Scientist: The target is the small ribosomal subunit protein uS17, and the binder is a nanobody, with each chain numbered sequentially rather than by an antibody scheme.

Target: MSVRDIGIDVTKPAGTCSDAKCPFHGTLPVRGRVFKGEVISSLAAKSATVRWEFAQFVTKYERYARRNTKVVAYSPSCIGAKKGDIVRVAECRPLSKTKRFVVIEKVTAGEKK

Starting nanobody: QVQLVESGGGLVQTGGSLRLSCAASGRTDSIKYMGWFRQAPGKEREFVSSILLDYGGTFYANSVKGRFTISRDNAKNTVYLQMNSLKAEDTAVYYCAADDSDGYLRYKAEAYDYWGQGTQVTVSS

Structure prediction before any mutation:
Amino acid sequence: MSVRDIGIDVTKPAGTCSDAKCPFHGTLPVRGRVFKGEVISSLAAKSATVRWEFAQFVTKYERYARRNTKVVAYSPSCIGAKKGDIVRVAECRPLSKTKRFVVIEKVTAGEKK
Amino acid sequence: QVQLVESGGGLVQTGGSLRLSCAASGRTDSIKYMGWFRQAPGKEREFVSSILLDYGGTFYANSVKGRFTISRDNAKNTVYLQMNSLKAEDTAVYYCAADDSDGYLRYKAEAYDYWGQGTQVTVSS
């Protein structure tokens, strides 16, 4: 089975799909920055809400504050991201009004035990 | 790629102190945050402390807050964990971890891509 090279060093999905929006089995190009985040919702079909933290300098107080970012990402079925998973998402062309990211990797938690 | 090597573990009595070191080598300019985790026998790996390398921020598990201090020597790409007032429950293998992703998930072991081999800390009475 041929899995498309997306130009980013990630573990390729073990599963397959025929979705044109899949960056591995379809044609969706990925570009820009890659972020690691936690899936906080995956109830909508082929969508995942992903969250991560960053530090932002707040000029008014001249100090850094912790901030959260949440994005809605396209979630290919061949990756199968679920709530609680740690995933990598990449920027892509707009797929809908709010969907500008795609899940490109489910970070395996490692085999414990 | 990034390699991490821990040192400074050992045997210490309750109430004592140890200082762990973690030396990073390889593509160290890409590292965004580093942390310490520990694993006692029969338990899951747990978060101890982390530090943001770009903006400087430190985080601690509640069980170690006030007793442990994380710090960094940017000139050597080395992170330290000063462990004071050690207790028997602190006995564990301590692992250094690092990640190069934009954004961070400071307390989740699964979010860190690079790991050291671990250093044993044993606290006896």
């Amino acid at each position: 089975m041929s899995v498309r090279d997306i130009g980013i060093d990630v573990t390729k999905p073990a599963g397959t799909c025929s979705d044109a929006k899949c960056p591995f089995h379809g044609t969706l190009p990925v570009r820009g920055r890659v972020f690691k985040g936690e899936v906080i919702s995956s109830l909508a079909a082929k969508s995942a809400t992903v969250r991560w933290e960053f530090a932002q300098f707040v000029t008014k107080y001249e100090r850094y504050a912790r901030r959260n970012t949440k994005v809605v990402a396209y979630s290919p079925s061949c990756i199968g991201a679920k709530k609680g998973d740690i995933v990598r998402v990449a920027e892509c062309r707009p797929l809908s009004k709010t969907k500008r990211f795609v899940v490109i990797e489910k970070v395996t938690a490692g085999e414990k035990k | 790629q990034v390699q991490l090597v821990e040192s400074g573990g050992g045997l210490v009595q309750t109430g004592g102190s140890l200082r762990l070191s973690c030396a990073a080598s390889g593509r160290t300019d890409s590292i965004k945050y580093m942390g310490w985790f520990r694993q006692a026998p029969g338990k899951e790996r747990e978060f101890v402390s982390s530090i943001l390398l770009d903006y400087g921020g430190t985080f601690y598990a509640n069980s170690v807050k006030g007793r442990f201090t994380i710090s960094r020597d940017n000139a050597k790409n080395t992170v330290y964990l000063q462990m004071n007032s050690l207790k028997a429950e602190d006995t564990a293998v301590y692992y250094c971890a690092a990640d190069d992703s934009d954004g961070y998930l400071r307390y989740k072991a699964e979010a860190y891509d690079y790991w050291g081999q671990g250093t044993q800390v044993t606290v006896s009475s």

How does it sit?

Colleague: Mostly with CDR3 against the target's strands. The binder's Tyr104 forms a backbone hydrogen bond with target Glu53, and its Leu105 rests on target Gly37, Glu38 and Ile86. Charged CDR3 residues pair with the target's Arg33, Lys36, Glu38, Glu53 and Arg88, while CDR2 reaches target Ala55, Tyr64 and Arg66. These structures, and every statement about binding, come from computation rather than measurement.

Scientist: Take G57I in CDR2, where the glycine has no steady contact with the target. What happens?

Colleague: Predicted binding stays about level. Ile57 lies against target Tyr64, but that contact brings no clear gain here, so the starting sequence remains our working design.

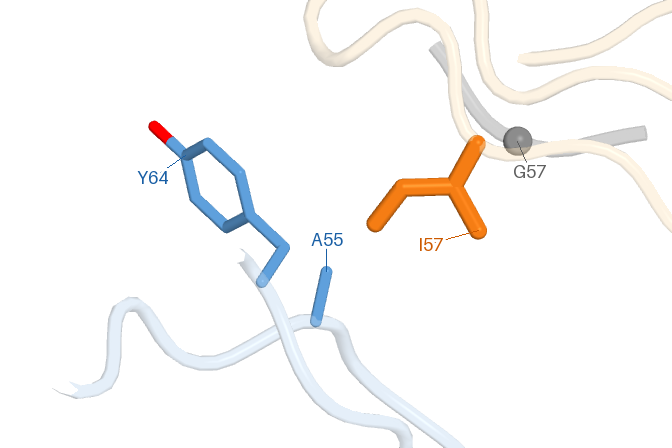
G57I beside target Ala55 and Tyr64, with the old side chain gray, the new one orange and target residues blue. The close-ups each come from a single predicted structure, whose polar contacts are dashed; some don't hold up in repeat predictions, and the text doesn't count them.

Scientist: In CDR3, Asp102 touches target Phe35 and forms a salt bridge with target Arg33. What about D102S?

Colleague: Little changes in predicted binding, and the mutation isn't kept. Serine still touches Phe35 but gives up the salt bridge, which suggests that charge pair contributes little.

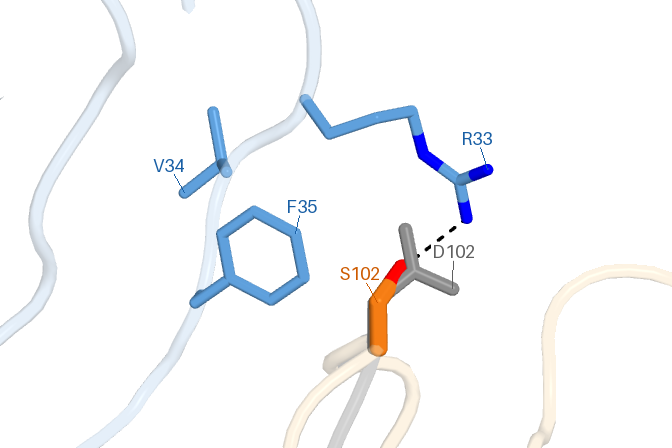
D102S with target Arg33, Val34 and Phe35.

Scientist: And Y104F/D113E? Both are in CDR3, where Tyr104 lies against target Glu53 and Phe54, and Asp113 pairs with target Lys36 and Arg88.

Colleague: This variant is predicted to bind about as well as the working design, which stands. Phe104 preserves the tyrosine's contacts, including the backbone hydrogen bond. Glu113 keeps the bridge to Arg88, loses Lys36 and touches target Lys112. Together, these conservative changes seem tolerated.

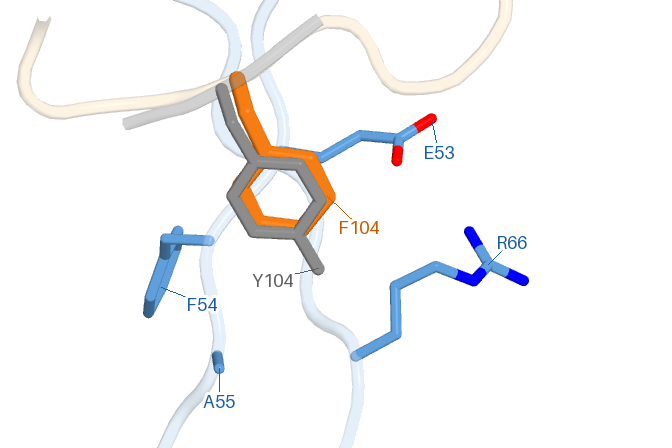
Y104F with target Glu53, Phe54, Ala55 and Arg66.

Scientist: What does L105R do, given that this CDR3 leucine sits on target Gly37, Glu38 and Ile86?

Colleague: It is predicted to diminish binding sharply, and is set aside. No reliable bound arrangement emerges, so I can't describe new contacts. Glu38 might look like a partner for arginine, but the spot probably needs a compact hydrophobic group against Gly37 and Ile86.

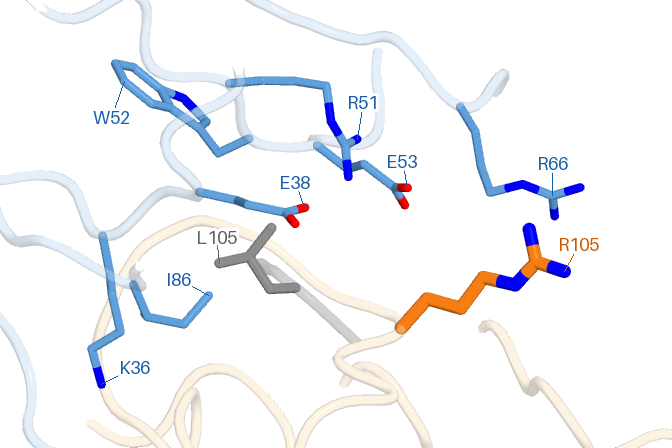
L105R, laid onto the earlier design's pose, with target Lys36, Glu38, Arg51, Trp52, Glu53, Arg66 and Ile86.

Scientist: Consider D99T/G103Y, also in CDR3. Asp99 has a salt bridge to target Lys36, and Gly103 just grazes target Trp52 and Glu53.

Colleague: The pair is predicted to diminish binding, so we leave it. The nanobody's placement becomes uncertain. Threonine removes a charge partner for Lys36, and tyrosine adds bulk where there may be little room. Either could be responsible.

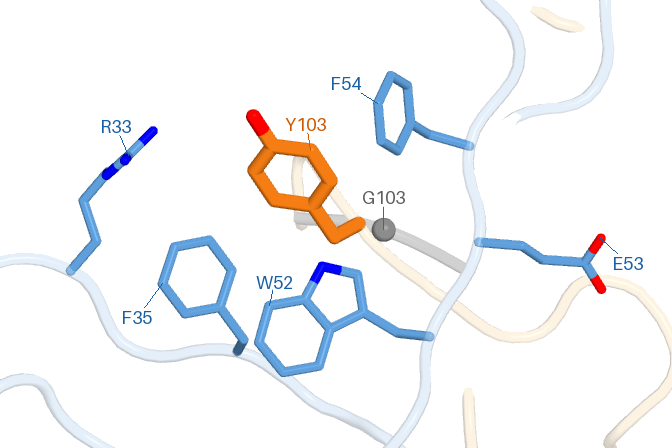
G103Y with target Arg33, Phe35, Trp52, Glu53 and Phe54.

Scientist: How about Y104A, trimming the ring that lies against target Glu53 and Phe54?

Colleague: That is predicted to diminish binding, and tyrosine stays. The model can't settle on a complex. Alanine could still make a backbone hydrogen bond, so I infer that the ring itself matters, perhaps by covering Phe54 and steadying the loop.

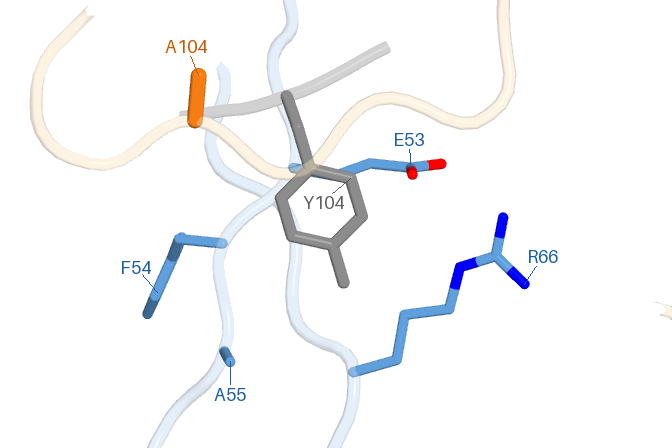
Y104A with target Glu53, Phe54, Ala55 and Arg66.

Scientist: In CDR2, the binder's Tyr55 contacts the target's Ala55 and Tyr64. How does Y55L fare?

Colleague: Leucine is predicted to diminish binding and isn't adopted. Its contacts can't be read with confidence. It is hydrophobic, but a branched side chain may match target Tyr64 less well than a flat aromatic ring does.

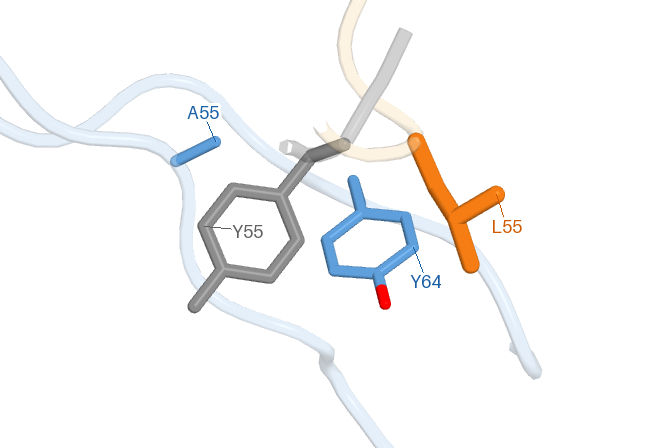
Y55L, laid onto the earlier design's pose, with target Ala55 and Tyr64.

Scientist: What about Y112F? The binder's Tyr112, in CDR3, makes no lasting contact with the target.

Colleague: Removing that hydroxyl is predicted to diminish binding, so we retain tyrosine. The bound position is no longer well defined, and the target contacts don't explain why. The hydroxyl might help hold CDR3 in shape, but that is a guess.

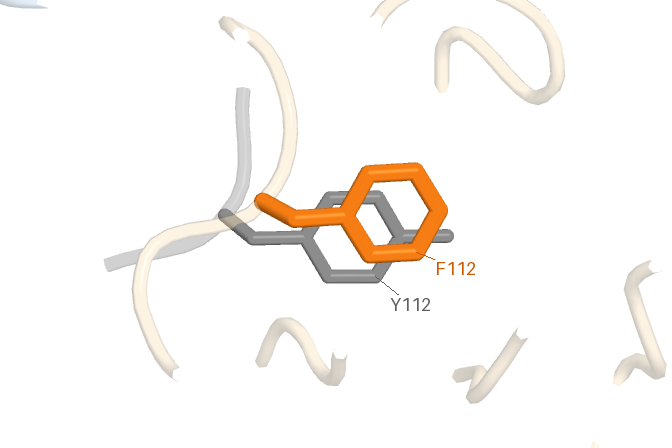
Y112F, with no target residue close enough to be drawn.

Scientist: Then S101R/K108R in CDR3, where Ser101 touches target Lys36 and Lys108 pairs with target Glu38?

Colleague: Together they are predicted to diminish binding, and neither is kept. There is no dependable structure to inspect. Arg101 would bring bulk and positive charge next to Lys36, while Arg108 would keep its charge but alter its shape. This variant can't separate those effects.

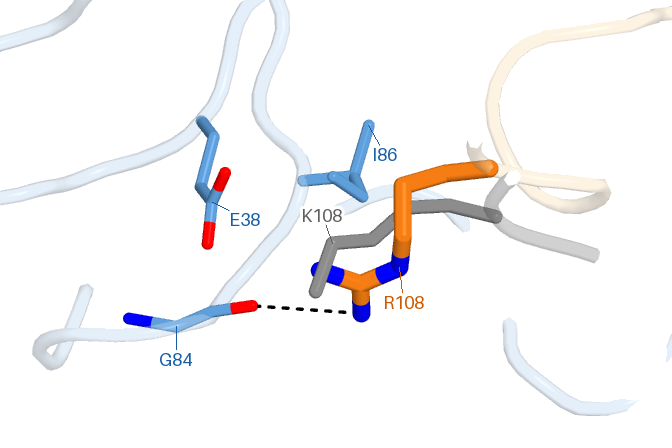
K108R with target Glu38, Gly84 and Ile86.

Scientist: Suppose the tyrosine against target Glu53 and Phe54 becomes aspartate, Y104D.

Colleague: The mutation is predicted to diminish binding and is dropped. The docking is again uncertain. As with alanine, the ring is gone, and now a negative charge would also sit near Glu53.

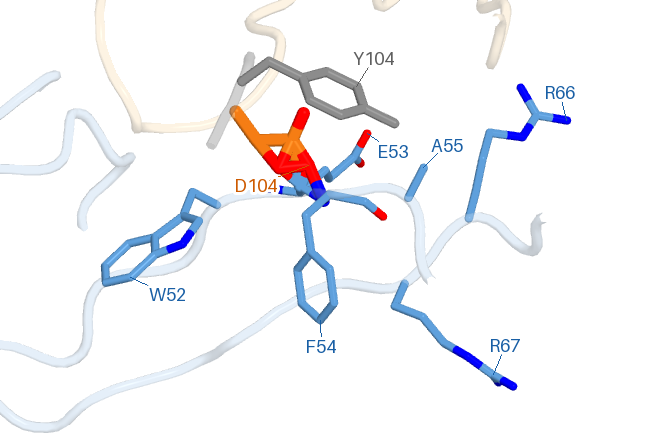
Y104D with target Trp52, Glu53, Phe54, Ala55, Arg66 and Arg67.

Scientist: And Y104F by itself, at that same contact with target Glu53 and Phe54?

Colleague: Binding is predicted to be essentially unchanged, so the working design stays. Phenylalanine keeps both contacts and the backbone hydrogen bond. Taken with alanine and aspartate, this suggests that the ring matters and its hydroxyl is dispensable.

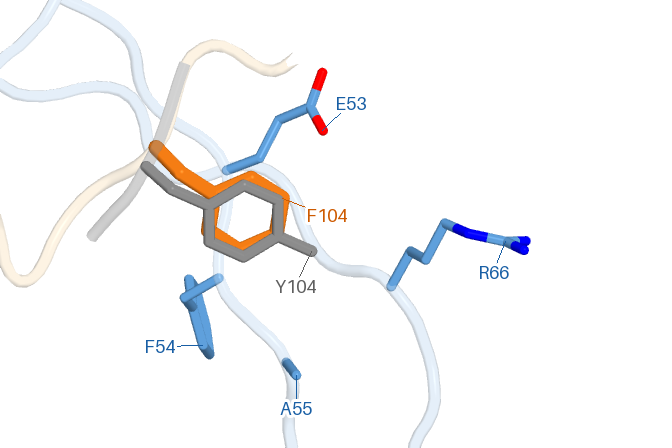
Y104F with target Glu53, Phe54, Ala55 and Arg66.

Scientist: What of D102R? It reverses the charge of the aspartate that touches target Phe35 and pairs with target Arg33.

Colleague: It is predicted to boost binding, and joins the working design. Arg102 lies against Arg33 and Phe35, and its backbone now hydrogen-bonds to the backbone of target Lys36. Serine already suggested that the salt bridge was expendable. The long side chain and the added backbone pairing probably outweigh having like charges nearby.

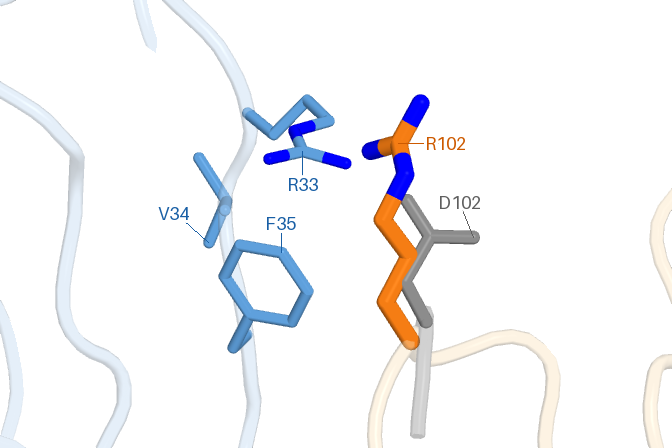
D102R with target Arg33, Val34 and Phe35.

Scientist: On that design, how does L105Q/A111W do? Leu105 now contacts target Lys36, Gly37 and Ile86, and Ala111, also in CDR3, has a backbone hydrogen bond to Lys36.

Colleague: The combination is predicted to diminish binding greatly, so we discard it. It yields no trustworthy complex. Glutamine makes a hydrophobic contact polar, and tryptophan may crowd the region around Lys36. That fits the arginine result at 105, though the cost can't be assigned to either mutation.

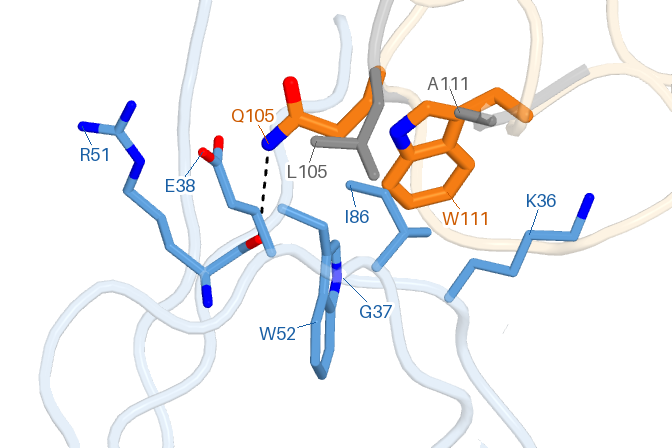
L105Q/A111W with target Lys36, Gly37, Glu38, Arg51, Trp52 and Ile86.

Scientist: The binder's Ser101 now both touches and hydrogen-bonds to target Lys36. What does S101T do?

Colleague: Threonine is predicted to diminish binding, and serine stays. Thr101 touches target Val34, Phe35 and Lys36, but its hydrogen bond goes to target Arg88. The extra methyl group may disturb the geometry with Lys36, a loss the broader contact apparently doesn't repay.

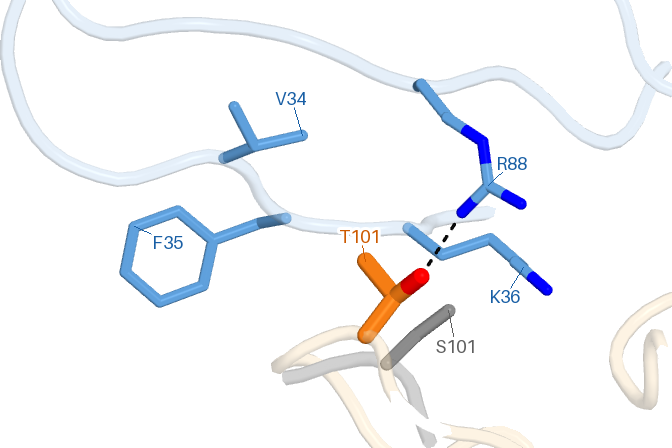
S101T with target Val34, Phe35, Lys36 and Arg88.

Scientist: And G103N? The glycine now brushes target Phe35, Lys36, Trp52 and Glu53.

Colleague: Asparagine is predicted to diminish binding severely, so glycine remains. The model finds no convincing placement. Gly103 sits between binder residues whose backbones pair with the target, so there may be no room for a side chain, or the loop may need a bend that glycine makes easily. Either would also fit the variant containing G103Y.

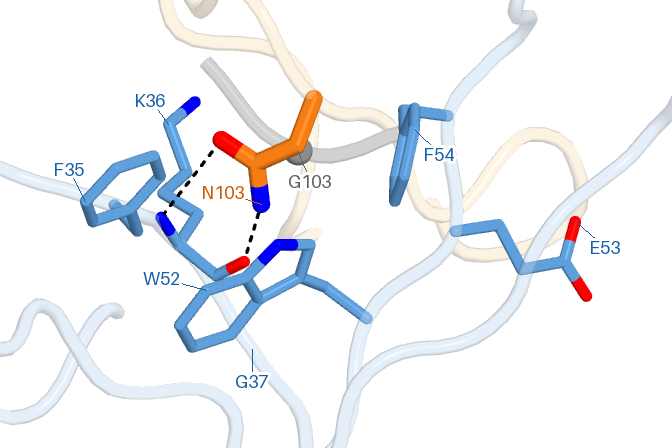
G103N with target Phe35, Lys36, Gly37, Trp52, Glu53 and Phe54.

Scientist: What about G57I/F59R in CDR2? Phe59 touched target Arg66 at the start, but in the working design neither it nor Gly57 has a steady contact.

Colleague: This pair is predicted to boost binding, and both mutations are carried forward. Ile57 rests against target Tyr64 and Ala65. Arg59 forms a salt bridge with target Glu53 and lies along Arg66, despite their like charges. The binder's Arg106 also ceases to sit close to Arg66. G57I alone made little difference in the starting design, but F59R has no variant of its own, so the credit belongs to the pair.

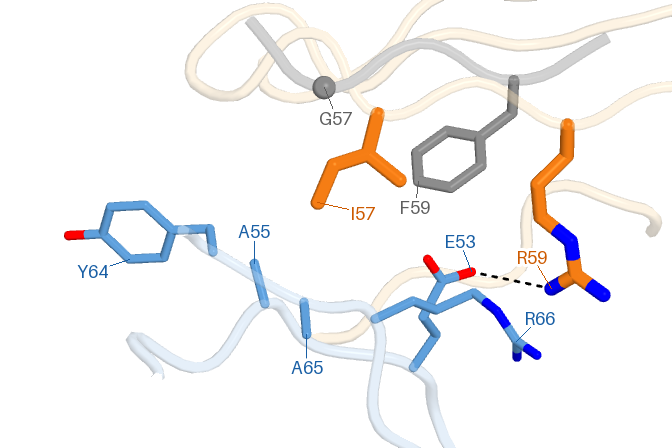
G57I/F59R with target Glu53, Ala55, Tyr64, Ala65 and Arg66.

Scientist: Take S101D/Y104E. Ser101 hydrogen-bonds to target Lys36, and Tyr104 still lies against target Glu53 and Phe54.

Colleague: That variant is predicted to diminish binding by a wide margin, and isn't retained. Its bound arrangement is unresolved. Aspartate could in principle pair with Lys36, but it replaces a serine that seems closely fitted, while glutamate removes the ring and puts an acid near Glu53. Both may contribute.

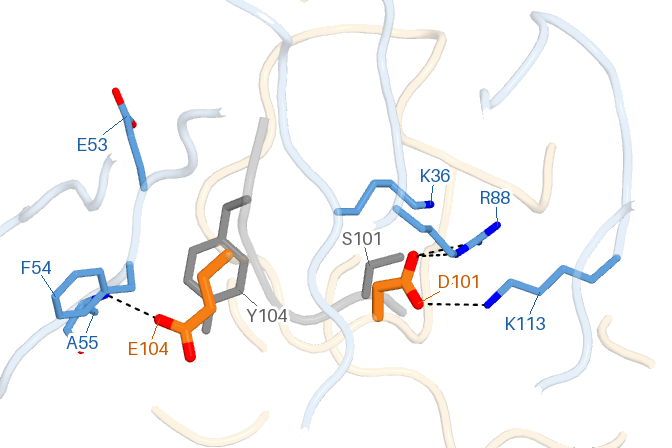
S101D/Y104E with target Lys36, Glu53, Phe54, Ala55, Arg88 and Lys113.

Scientist: What happens with I57A, shortening the side chain on target Tyr64 and Ala65?

Colleague: The shorter side chain is predicted to diminish binding, so isoleucine stays. Ala57 makes no steady target contact. Isoleucine's hydrophobic contact therefore seems useful here, although it brought no clear gain in the starting design. Its value may depend on Arg59 or Arg102 being present.

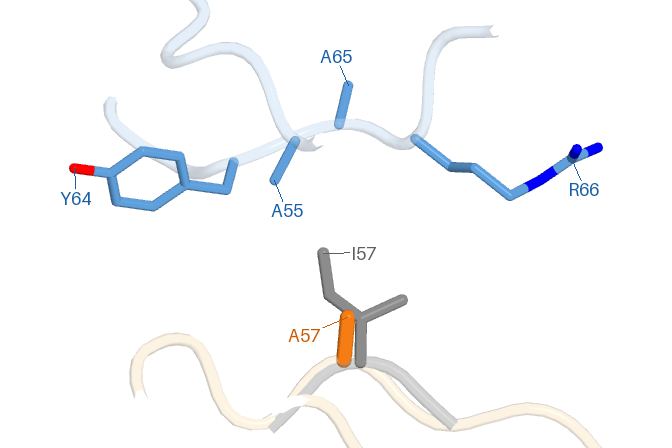
I57A with target Ala55, Tyr64, Ala65 and Arg66.

Scientist: And R106E in CDR3, where the arginine has a salt bridge to target Glu53?

Colleague: The reversal is predicted to boost binding, and enters the working design. Glu106 forms a salt bridge with target Arg66, though it sits near the like-charged Glu53. The binder's Tyr107 gains a hydrogen bond to target Arg51, and its Lys108 gains closer contact with target Glu38. With Arg59 already pairing with Glu53, an acid at 106 probably completes a better charge pattern, giving Arg66 a partner too.

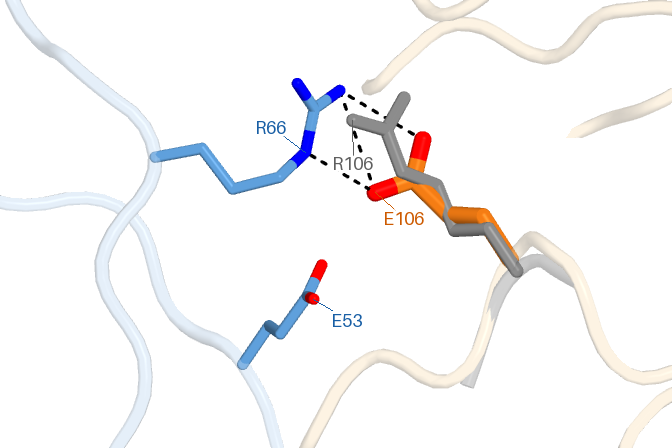
R106E with target Glu53 and Arg66.

Scientist: Which design comes out best overall?

Colleague: The one carrying G57I/F59R/D102R/R106E. It is predicted to bind far better than the start, with a confidently modelled interface.

Final nanobody: QVQLVESGGGLVQTGGSLRLSCAASGRTDSIKYMGWFRQAPGKEREFVSSILLDYGITRYANSVKGRFTISRDNAKNTVYLQMNSLKAEDTAVYYCAADDSRGYLEYKAEAYDYWGQGTQVTVSS

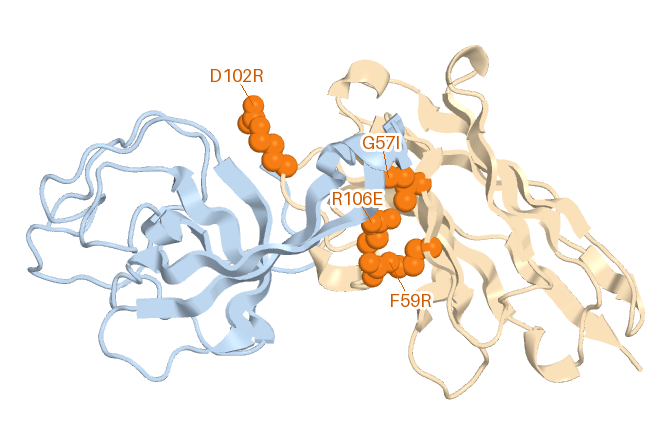
The whole final complex, with the target pale blue, the binder pale orange and the side chains that differ from the start as orange spheres.

Scientist: So what does this target want from a binder?

Colleague: The predictions favor a CDR3 fitted closely to the target's strands, with backbone hydrogen bonds from binder position 102 to target Lys36 and from 104 to target Glu53. That stretch does best with serine at 101, arginine at 102, glycine at 103, an aromatic ring at 104 against target Phe54, and hydrophobic leucine at 105 against target Gly37 and Ile86. In CDR2, they favor Tyr55 and Ile57 around target Tyr64.

They also favor charges arranged as a set, with the binder's Arg59 and Glu106 facing the target's Glu53 and Arg66. The binder's Asp99 and Asp113 pair with target Lys36, Asp113 also with Arg88, and Lys108 with target Glu38, although no variant tests those alone.

The changes to avoid are a side chain at 103, charge at 105, loss of the ring at 55 or 104, extra bulk at 101, and trimming Ile57 in this setting. Even the binder's Tyr112, with no steady target contact, is predicted to do better with its hydroxyl left in place.